# Mutating a minibinder against Massilia thioredoxin

The target is thioredoxin from Massilia, or possibly one domain of it. The binder is a 94-residue minibinder.

Target sequence: MQLPGFRLLIVIGAEAWCTRCRTIRPDFDSLAASAKADEIWLWLDVEDHAQFLGDYLPENLPMMLVYDGDKLVSSAFLNNASALRVKSMEPLDYEDKNLLIDPGIRSRLISEDWASE

Starting binder sequence: PPEDEIEVDIKLLPEKEYDPEKINFRLTVRYRGKTYSKSGRSAIEDALKVANYEAKFIAVKKLGVPYKNKRVLRRLKRKVIRKAKKVIEEKRRQ

Modelled complex:
């Protein structure tokens, strides 16, 4: 699925056992509550939402992924709430998009909705 | 077949300063002749779940277990739970 002009901001964490994830979650909730009209904010749990992650198993948590349309434009470890705020802002720090490896999470979010029908 | 079996070991690691609320451990996983070890530290209350995640990470990302192979990953999880509980008990006896 492609939504022109939409940004998908995904934080991947594990609140049941990841202390950093638990610490950052209130900041995520606050920022997501202030989401722009063209933004979709998702928190995905490595245990509860494994169907969307596939073989994506980051060594460090939490991770933030940002999609602009269907293109992964950012992938970063969130050491703290400041990193979350920086990576969520527009414009983002530009990375060489050709060096980012898309783990397929956006594609699975679209595909799993169809499979559940 | 024995080459499809997955093996796990968890060892309690020594600490420079004892902290009853934390646990240091080494997790070793073997699959099809390949072995990978990773050390971890966590709150003792989180240790079981941390060990499960780290074992799955090793199995899938380092040893090539397909993430859809539910039988192998379920067997790994059962072995990790058993081994992690022993290490947690060992820590608490200190």
């Amino acid at each position: 699925m492609q939504l022109p002009g939409f940004r998908l901001l995904i934080v991947i964490g594990a609140e049941a056992w990841c202390t950093r994830c638990r610490t950052i979650r209130p900041d995520f909730d606050s920022l997501a509550a202030s989401a722009k009209a063209d933004e979709i904010w998702l928190w995905l749990d490595v245990e509860d939402h494994a169907q969307f992650l596939g073989d994506y198993l980051p060594e460090n948590l939490p991770m933030m992924l940002v999609y602009d349309g269907d293109k992964l434009v950012s992938s970063a470890f969130l050491n703290n709430a400041s990193a979350l705020r920086v990576k969520s802002m527009e414009p983002l720090d530009y990375e060489d998009k050709n060096l980012l490896i898309d783990p397929g999470i956006r594609s699975r979010l679209i595909s799993e909705d169809w499979a559940s029908e | 077949p024995p080459e499809d079996e997955i093996e796990v070991d968890i060892k309690l690691l020594p600490e420079k300063e004892y902290d009853p609320e934390k646990i240091n451990f080494r997790l070793t996983v073997r699959y099809r002749g390949k072995t990978y070890s990773k050390s971890g530290r966590s709150a003792i209350e989180d240790a079981l779940k941390v060990a499960n995640y780290e074992a799955k990470f090793i199995a899938v990302k380092k040893l090539g277990v397909p993430y859809k192979n539910k039988r192998v990953l379920r067997r790994l999880k059962r072995k990790v739970i058993r081994k992690a509980k022993k290490v947690i008990e060992e820590k608490r006896r200190q």

The site on the target is mostly loop. It includes A16 and W17, the nearby helical residues T19 and R22, the acidic E47, and a stretch containing G54, D55, L57, P58, E59 and L61. The binder faces it mainly with its first helix, flanked by its third strand and a loop.

Every structure and binding outcome here is a prediction, with no laboratory measurement behind it. Each candidate is made from the baseline, the best design so far, and compared with it.

## Y to F at position 67

With Y to F at binder position 67, computed binding goes up. This loop residue rests against target G54 and D55 both before and after the mutation. The tyrosine hydroxyl has no evident hydrogen-bond partner on the target, so a plain ring may cover the same patch at a lower cost in displaced water.

Elsewhere, binder Y53 loses touch with target V46, and binder K56 and F57 with target L57, so the contacts alone do not account for the gain. This candidate becomes the baseline.

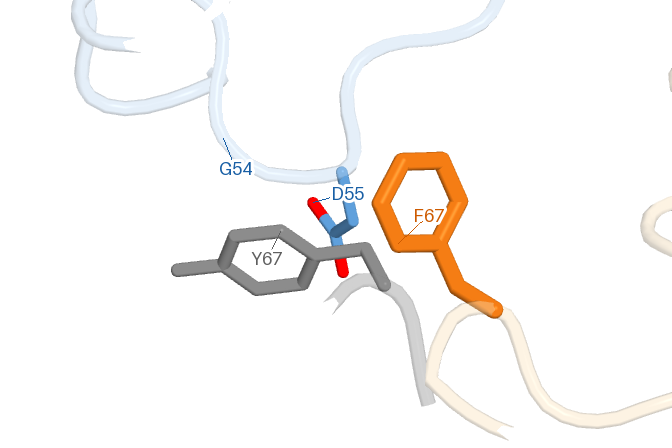
Y to F at binder position 67, with the old side chain in gray, the new one in orange, and target G54 and D55 in blue. Throughout, dashed lines are the polar contacts of just the one model drawn; the text follows the consensus of the predictions, so the two can differ.

## Y to L at position 53, F to L at position 67

The candidate with Y to L at position 53 and F to L at position 67 is predicted to bind far worse, and it cannot be placed reliably on the target. In the baseline, binder Y53 reaches from the first helix to target W17, L57 and L61 and hydrogen-bonds to the backbone of target P58.

Leucine is shorter and cannot make that bond, and at position 67 it replaces the flat ring over target G54 and D55. Either loss could be responsible. The baseline stays.

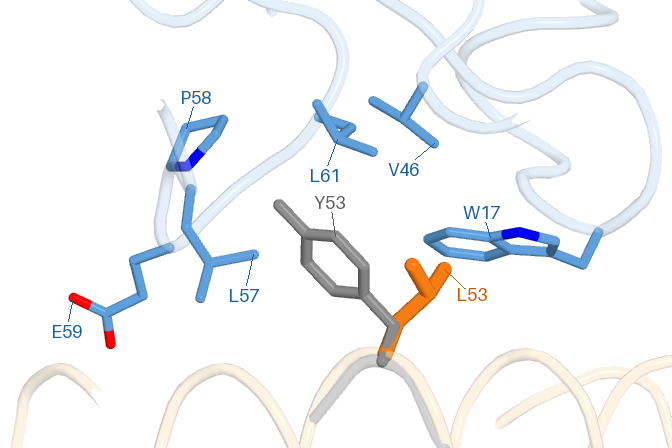
Y to L at binder position 53, laid onto the baseline pose, with target W17, V46, L57, P58, E59 and L61.

## Y to W at position 53, F to W at position 67

Computed binding drops sharply with Y to W at position 53 and F to W at position 67, again without a trustworthy pose. Both positions remain aromatic, so that property alone is not enough. Tryptophan may be too broad for the space among target W17, L57 and L61, or too bulky beside target G54 and D55. Neither mutation is kept.

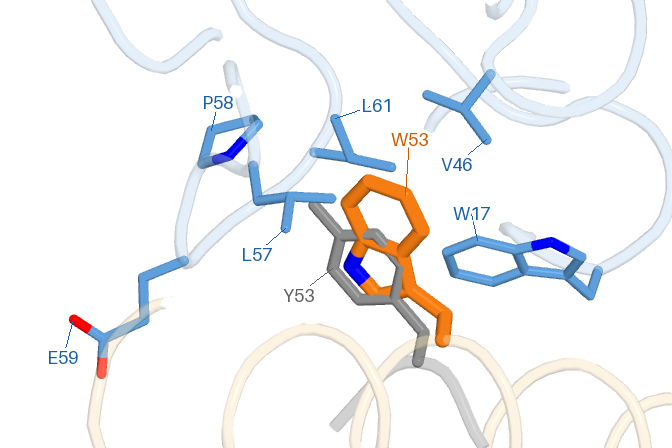
Y to W at binder position 53, with target W17, V46, L57, P58, E59 and L61.

## D to Y at position 46, F to K at position 57

Together, D to Y at position 46 and F to K at position 57 are predicted to be very harmful, and no dependable complex emerges. Both sit in the first helix. In the baseline, binder D46 leans on target W17 and forms a salt bridge with target R22, while binder F57 lies against target P58 and E59.

Tyrosine removes the charge that pairs with the arginine, and lysine removes a ring well suited to lying on proline. Their effects cannot be separated, and the baseline holds.

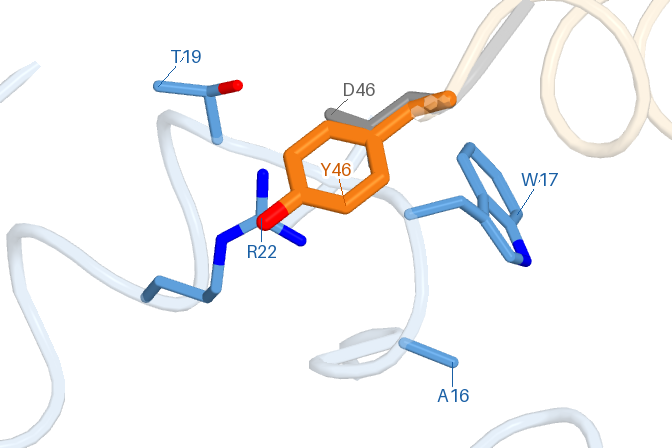
D to Y at binder position 46, laid onto the baseline pose, with target A16, W17, T19 and R22.

## V to P at position 50, Y to H at position 53

Computed binding falls steeply with V to P at position 50 and Y to H at position 53, and the binder's placement becomes uncertain. Binder V50 normally sits against target W17. Proline lacks the backbone NH that a helix needs and may distort this one. Histidine is shorter and more polar than tyrosine, so it may fail to reach target P58 or to suit the neighboring leucines. The pair is dropped.

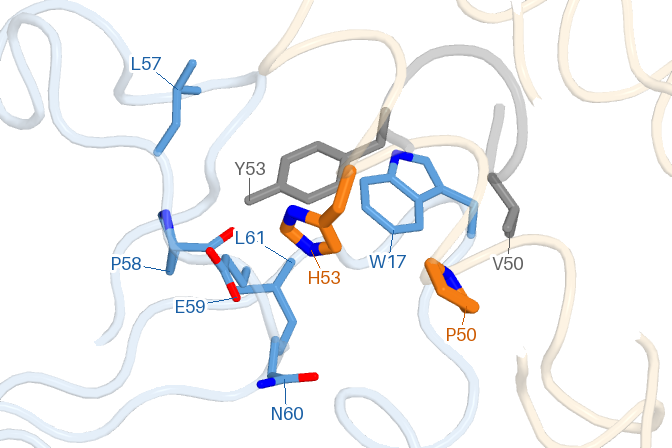
Y to H at binder position 53 and V to P at position 50, with target W17, L57, P58, E59, N60 and L61.

## K to R at position 38, D to A at position 46

K to R at position 38 with D to A at position 46 gives a candidate predicted to bind much worse, with no reliable binding mode. In the baseline, binder K38 on the third strand forms a salt bridge with target E59. Arginine keeps the positive charge, whereas alanine at position 46 cannot pair with target R22. That makes alanine the likelier cause, although neither mutation is tested alone. The baseline is unchanged.

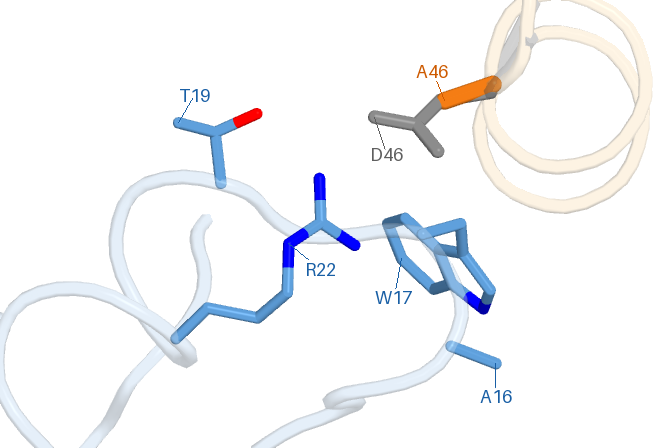
D to A at binder position 46, laid onto the baseline pose, with target A16, W17, T19 and R22.

## K to E at position 49, F to L at position 57

Computed binding goes down a long way with K to E at position 49 and F to L at position 57. In the first helix, the glutamate touches target W17 just as the lysine does. The new leucine keeps target E59 but trades target P58 for target L57.

The pose shifts, and the salt bridge between binder K38 and target E59 disappears. This candidate cannot show which mutation causes the shift, and it is set aside.

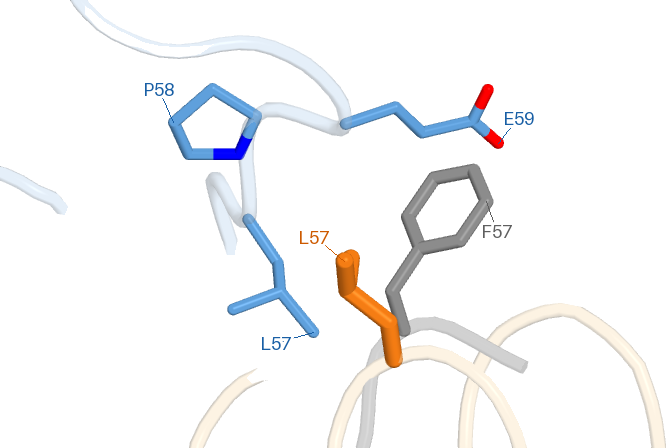
F to L at binder position 57, with target L57, P58 and E59.

## D to E at position 46

D to E at position 46 is predicted to be harmful. Glutamate preserves both the contact with target W17 and the salt bridge with target R22, so no missing interaction explains the decline. Its longer, more flexible side chain may hold the charge in a less favorable position. Aspartate stays.

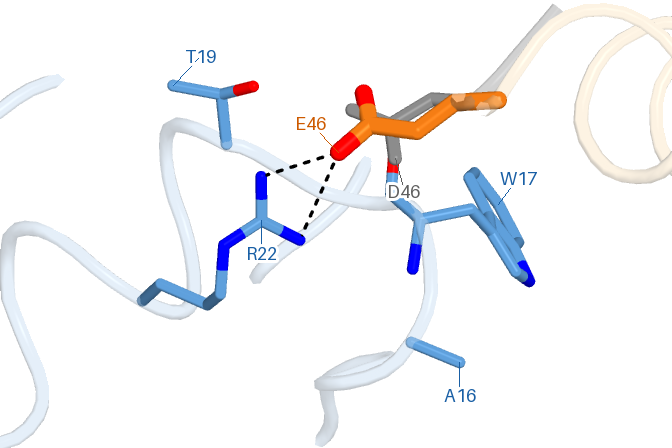
D to E at binder position 46, with target A16, W17, T19 and R22.

## V to W at position 50

The candidate with V to W at position 50 is predicted to bind worse. Like valine, tryptophan contacts target W17, and its extra bulk finds no new partner. A compact side chain probably lets the helix settle more comfortably against the target's ring. The baseline keeps V50.

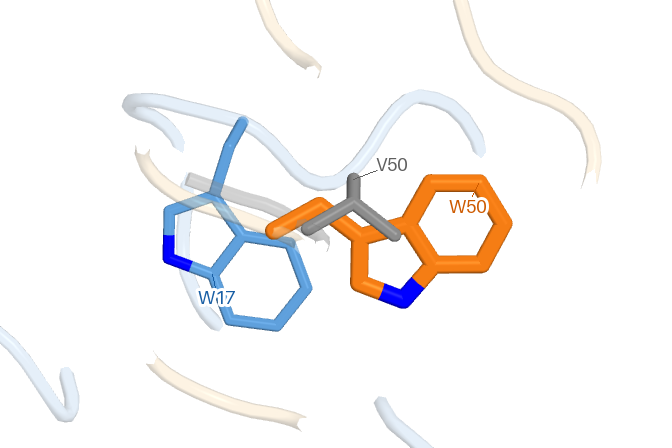
V to W at binder position 50, with target W17.

## K to D at position 49

K to D at position 49 is predicted to be harmless, leaving computed binding about level. Aspartate still touches target W17 but brings a negative charge close to target E47. The expected repulsion has no clear cost, perhaps because water screens it. Without a gain, the candidate does not replace the baseline.

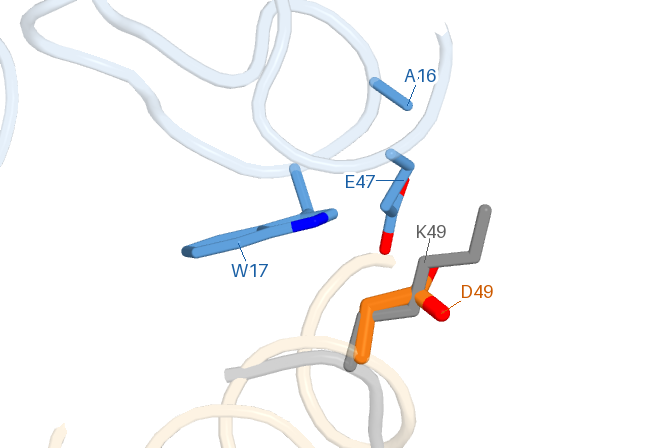
K to D at binder position 49, with target A16, W17 and E47.

## A to L at position 43, K to D at position 49

Computed binding goes up with A to L at position 43 and K to D at position 49. Binder A43, on the third strand, has no lasting contact with the target, while leucine just grazes target T19 and R22. Binder D49 again lies against target W17 and near target E47.

Since aspartate alone makes little difference, the gain points to leucine, by itself or in combination. It may add a little nonpolar cover at the rim or steady the binder, but such light contact is a weak explanation. Both mutations enter the baseline.

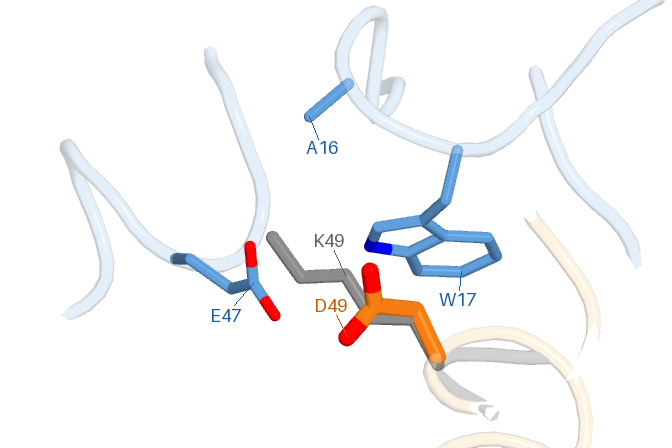
K to D at binder position 49, with target A16, W17 and E47.

## L to H at position 43, D to Y at position 49

The combination of L to H at position 43 and D to Y at position 49 is predicted to be strongly harmful. Histidine brushes target T19 but no longer reaches target R22. Tyrosine stays on target W17 and removes the like-charge pairing with target E47.

Relieving that repulsion is evidently not enough. A polar ring at position 43 or extra bulk at position 49 could be the problem. The baseline retains L43 and D49.

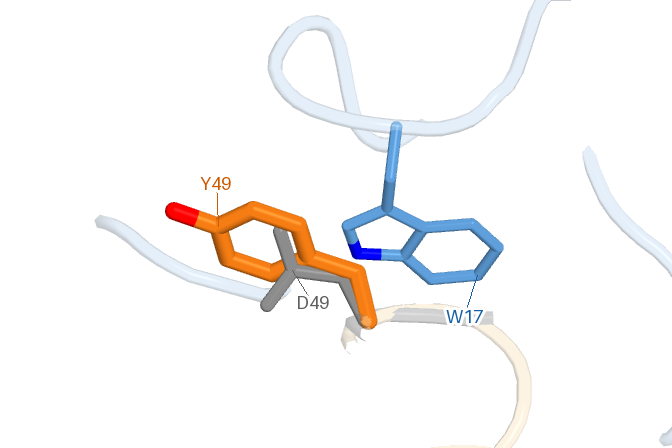
D to Y at binder position 49, with target W17.

## K to E at position 16

Computed binding hardly moves with K to E at binder position 16. Neither side chain at this loop position makes steady contact with the target, which probably explains why a charge reversal is tolerated. It is not carried forward.

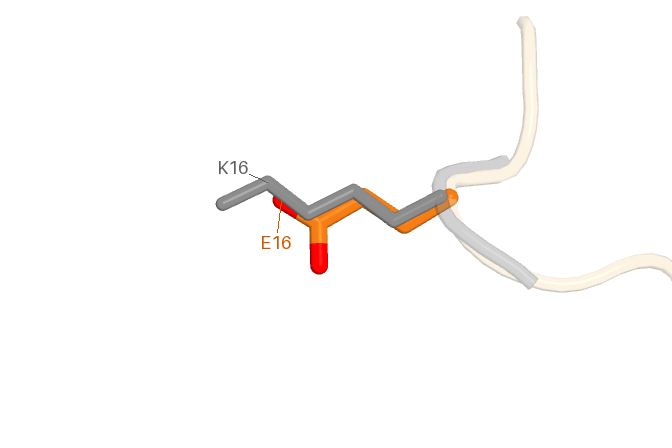
K to E at binder position 16, with no target residue near enough to draw.

## V to I at position 50, V to T at position 60

With V to I at position 50 and V to T at position 60, the candidate is predicted to bind far worse. Isoleucine maintains the contact with target W17. Binder V60, farther along the helix, packs against target L57, but threonine only skims it.

Replacing a methyl with a hydroxyl may spoil that hydrophobic contact, and the larger isoleucine may crowd target W17. The blame cannot be divided, and both valines stay.

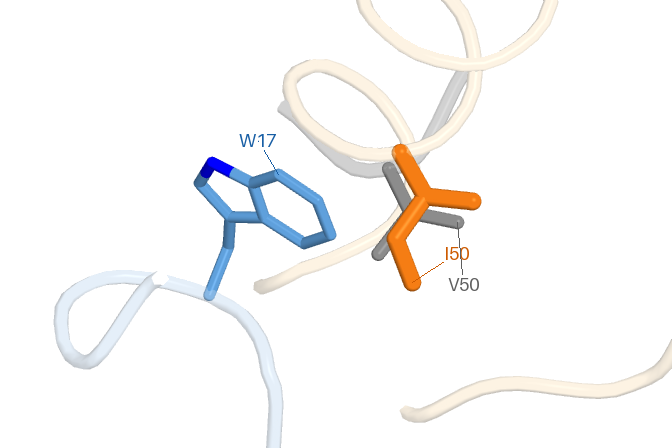
V to I at binder position 50, with target W17.

## E to N at position 5

E to N at position 5 is predicted to be neutral. This binder loop residue has no regular contact with the target in either form, so its charge appears unimportant here. The baseline is kept.

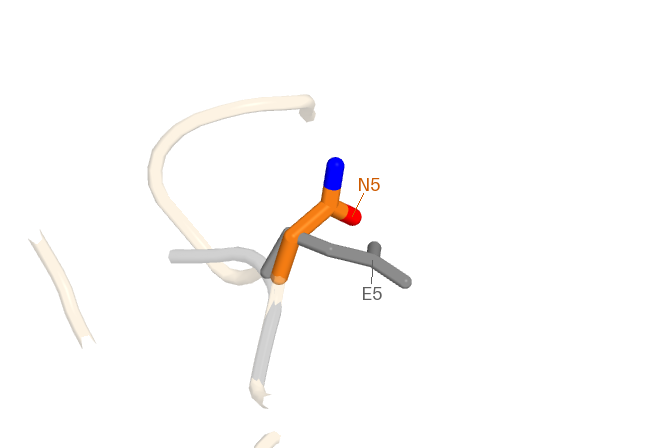
E to N at binder position 5, with no target residue near enough to draw.

## R to T at position 30

R to T at position 30 leaves computed binding essentially unchanged. The position is on the binder's second strand, and neither residue engages the target. Binder D49 is no longer close to target E47, yet no gain follows, which again suggests that this repulsion matters little. The mutation is not adopted.

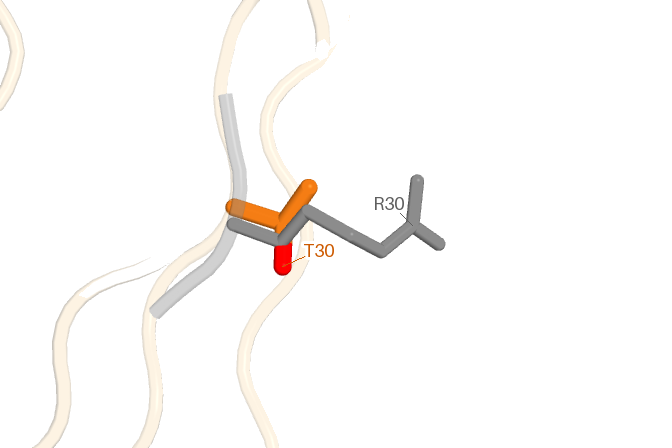
R to T at binder position 30, with no target residue near enough to draw.

## F to L at position 57

On its own, F to L at position 57 sends computed binding sharply down. As before, leucine keeps target E59, leaves target P58 and touches target L57. Binder K56 and F67 also gain contact with target L57, and binder K61 hydrogen-bonds to its backbone, but binder K38 loses its salt bridge with target E59.

The new contacts do not compensate. The phenylalanine ring on target P58 probably holds the binder in an orientation that permits the salt bridge, and its loss could also account for the earlier result with K to E at position 49. The baseline keeps F57.

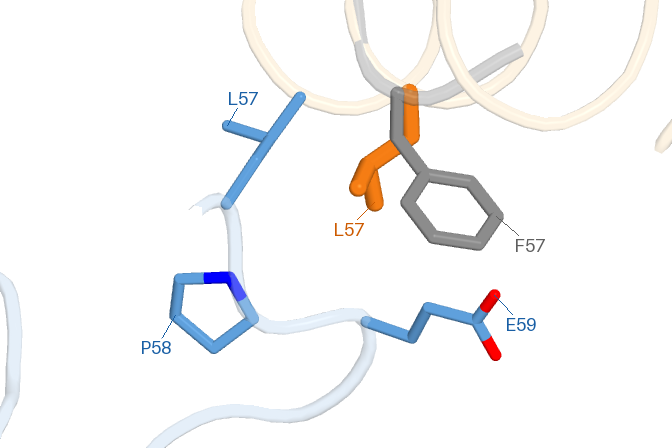
F to L at binder position 57, with target L57, P58 and E59.

## The resulting design

The best design carries A to L at position 43, K to D at position 49 and Y to F at position 67. It is predicted to bind far better than the starting binder, and its interface is modelled with confidence.

Final binder sequence: PPEDEIEVDIKLLPEKEYDPEKINFRLTVRYRGKTYSKSGRSLIEDALDVANYEAKFIAVKKLGVPFKNKRVLRRLKRKVIRKAKKVIEEKRRQ

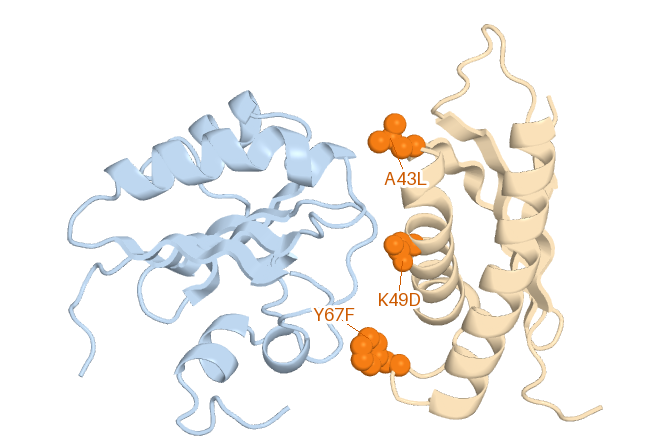
The final complex, with the target in pale blue, the binder in pale orange and the side chains that differ from the start as orange spheres.

## What this target wants from a binder

The predictions favor a helix that spans target W17 and the loop around target L57 and P58. Binder Y53 bridges these regions with a ring and a backbone hydrogen bond, although its replacements are only tested alongside other mutations. Position 57 favors phenylalanine against target P58, and position 50 favors compact valine over tryptophan against target W17. Binder V60 and K61 rest on target L57, and a nonpolar residue looks safer at position 60.

On the flanks, the predictions favor aspartate at binder position 46 for target R22, with binder K38 paired to target E59. Phenylalanine is preferred to tyrosine at position 67, over target G54 and D55. Leucine at position 43 appears helpful with D49, while position 49 on its own accepts lysine or aspartate.

The changes to avoid are lengthening D46, adding much bulk at position 50 and trading the ring at position 57 for leucine. Paired mutations also caution against replacing Y53, neutralizing D46 or putting proline in the helix. The mutations tried away from the interface, at binder positions 5, 16 and 30, make little predicted difference.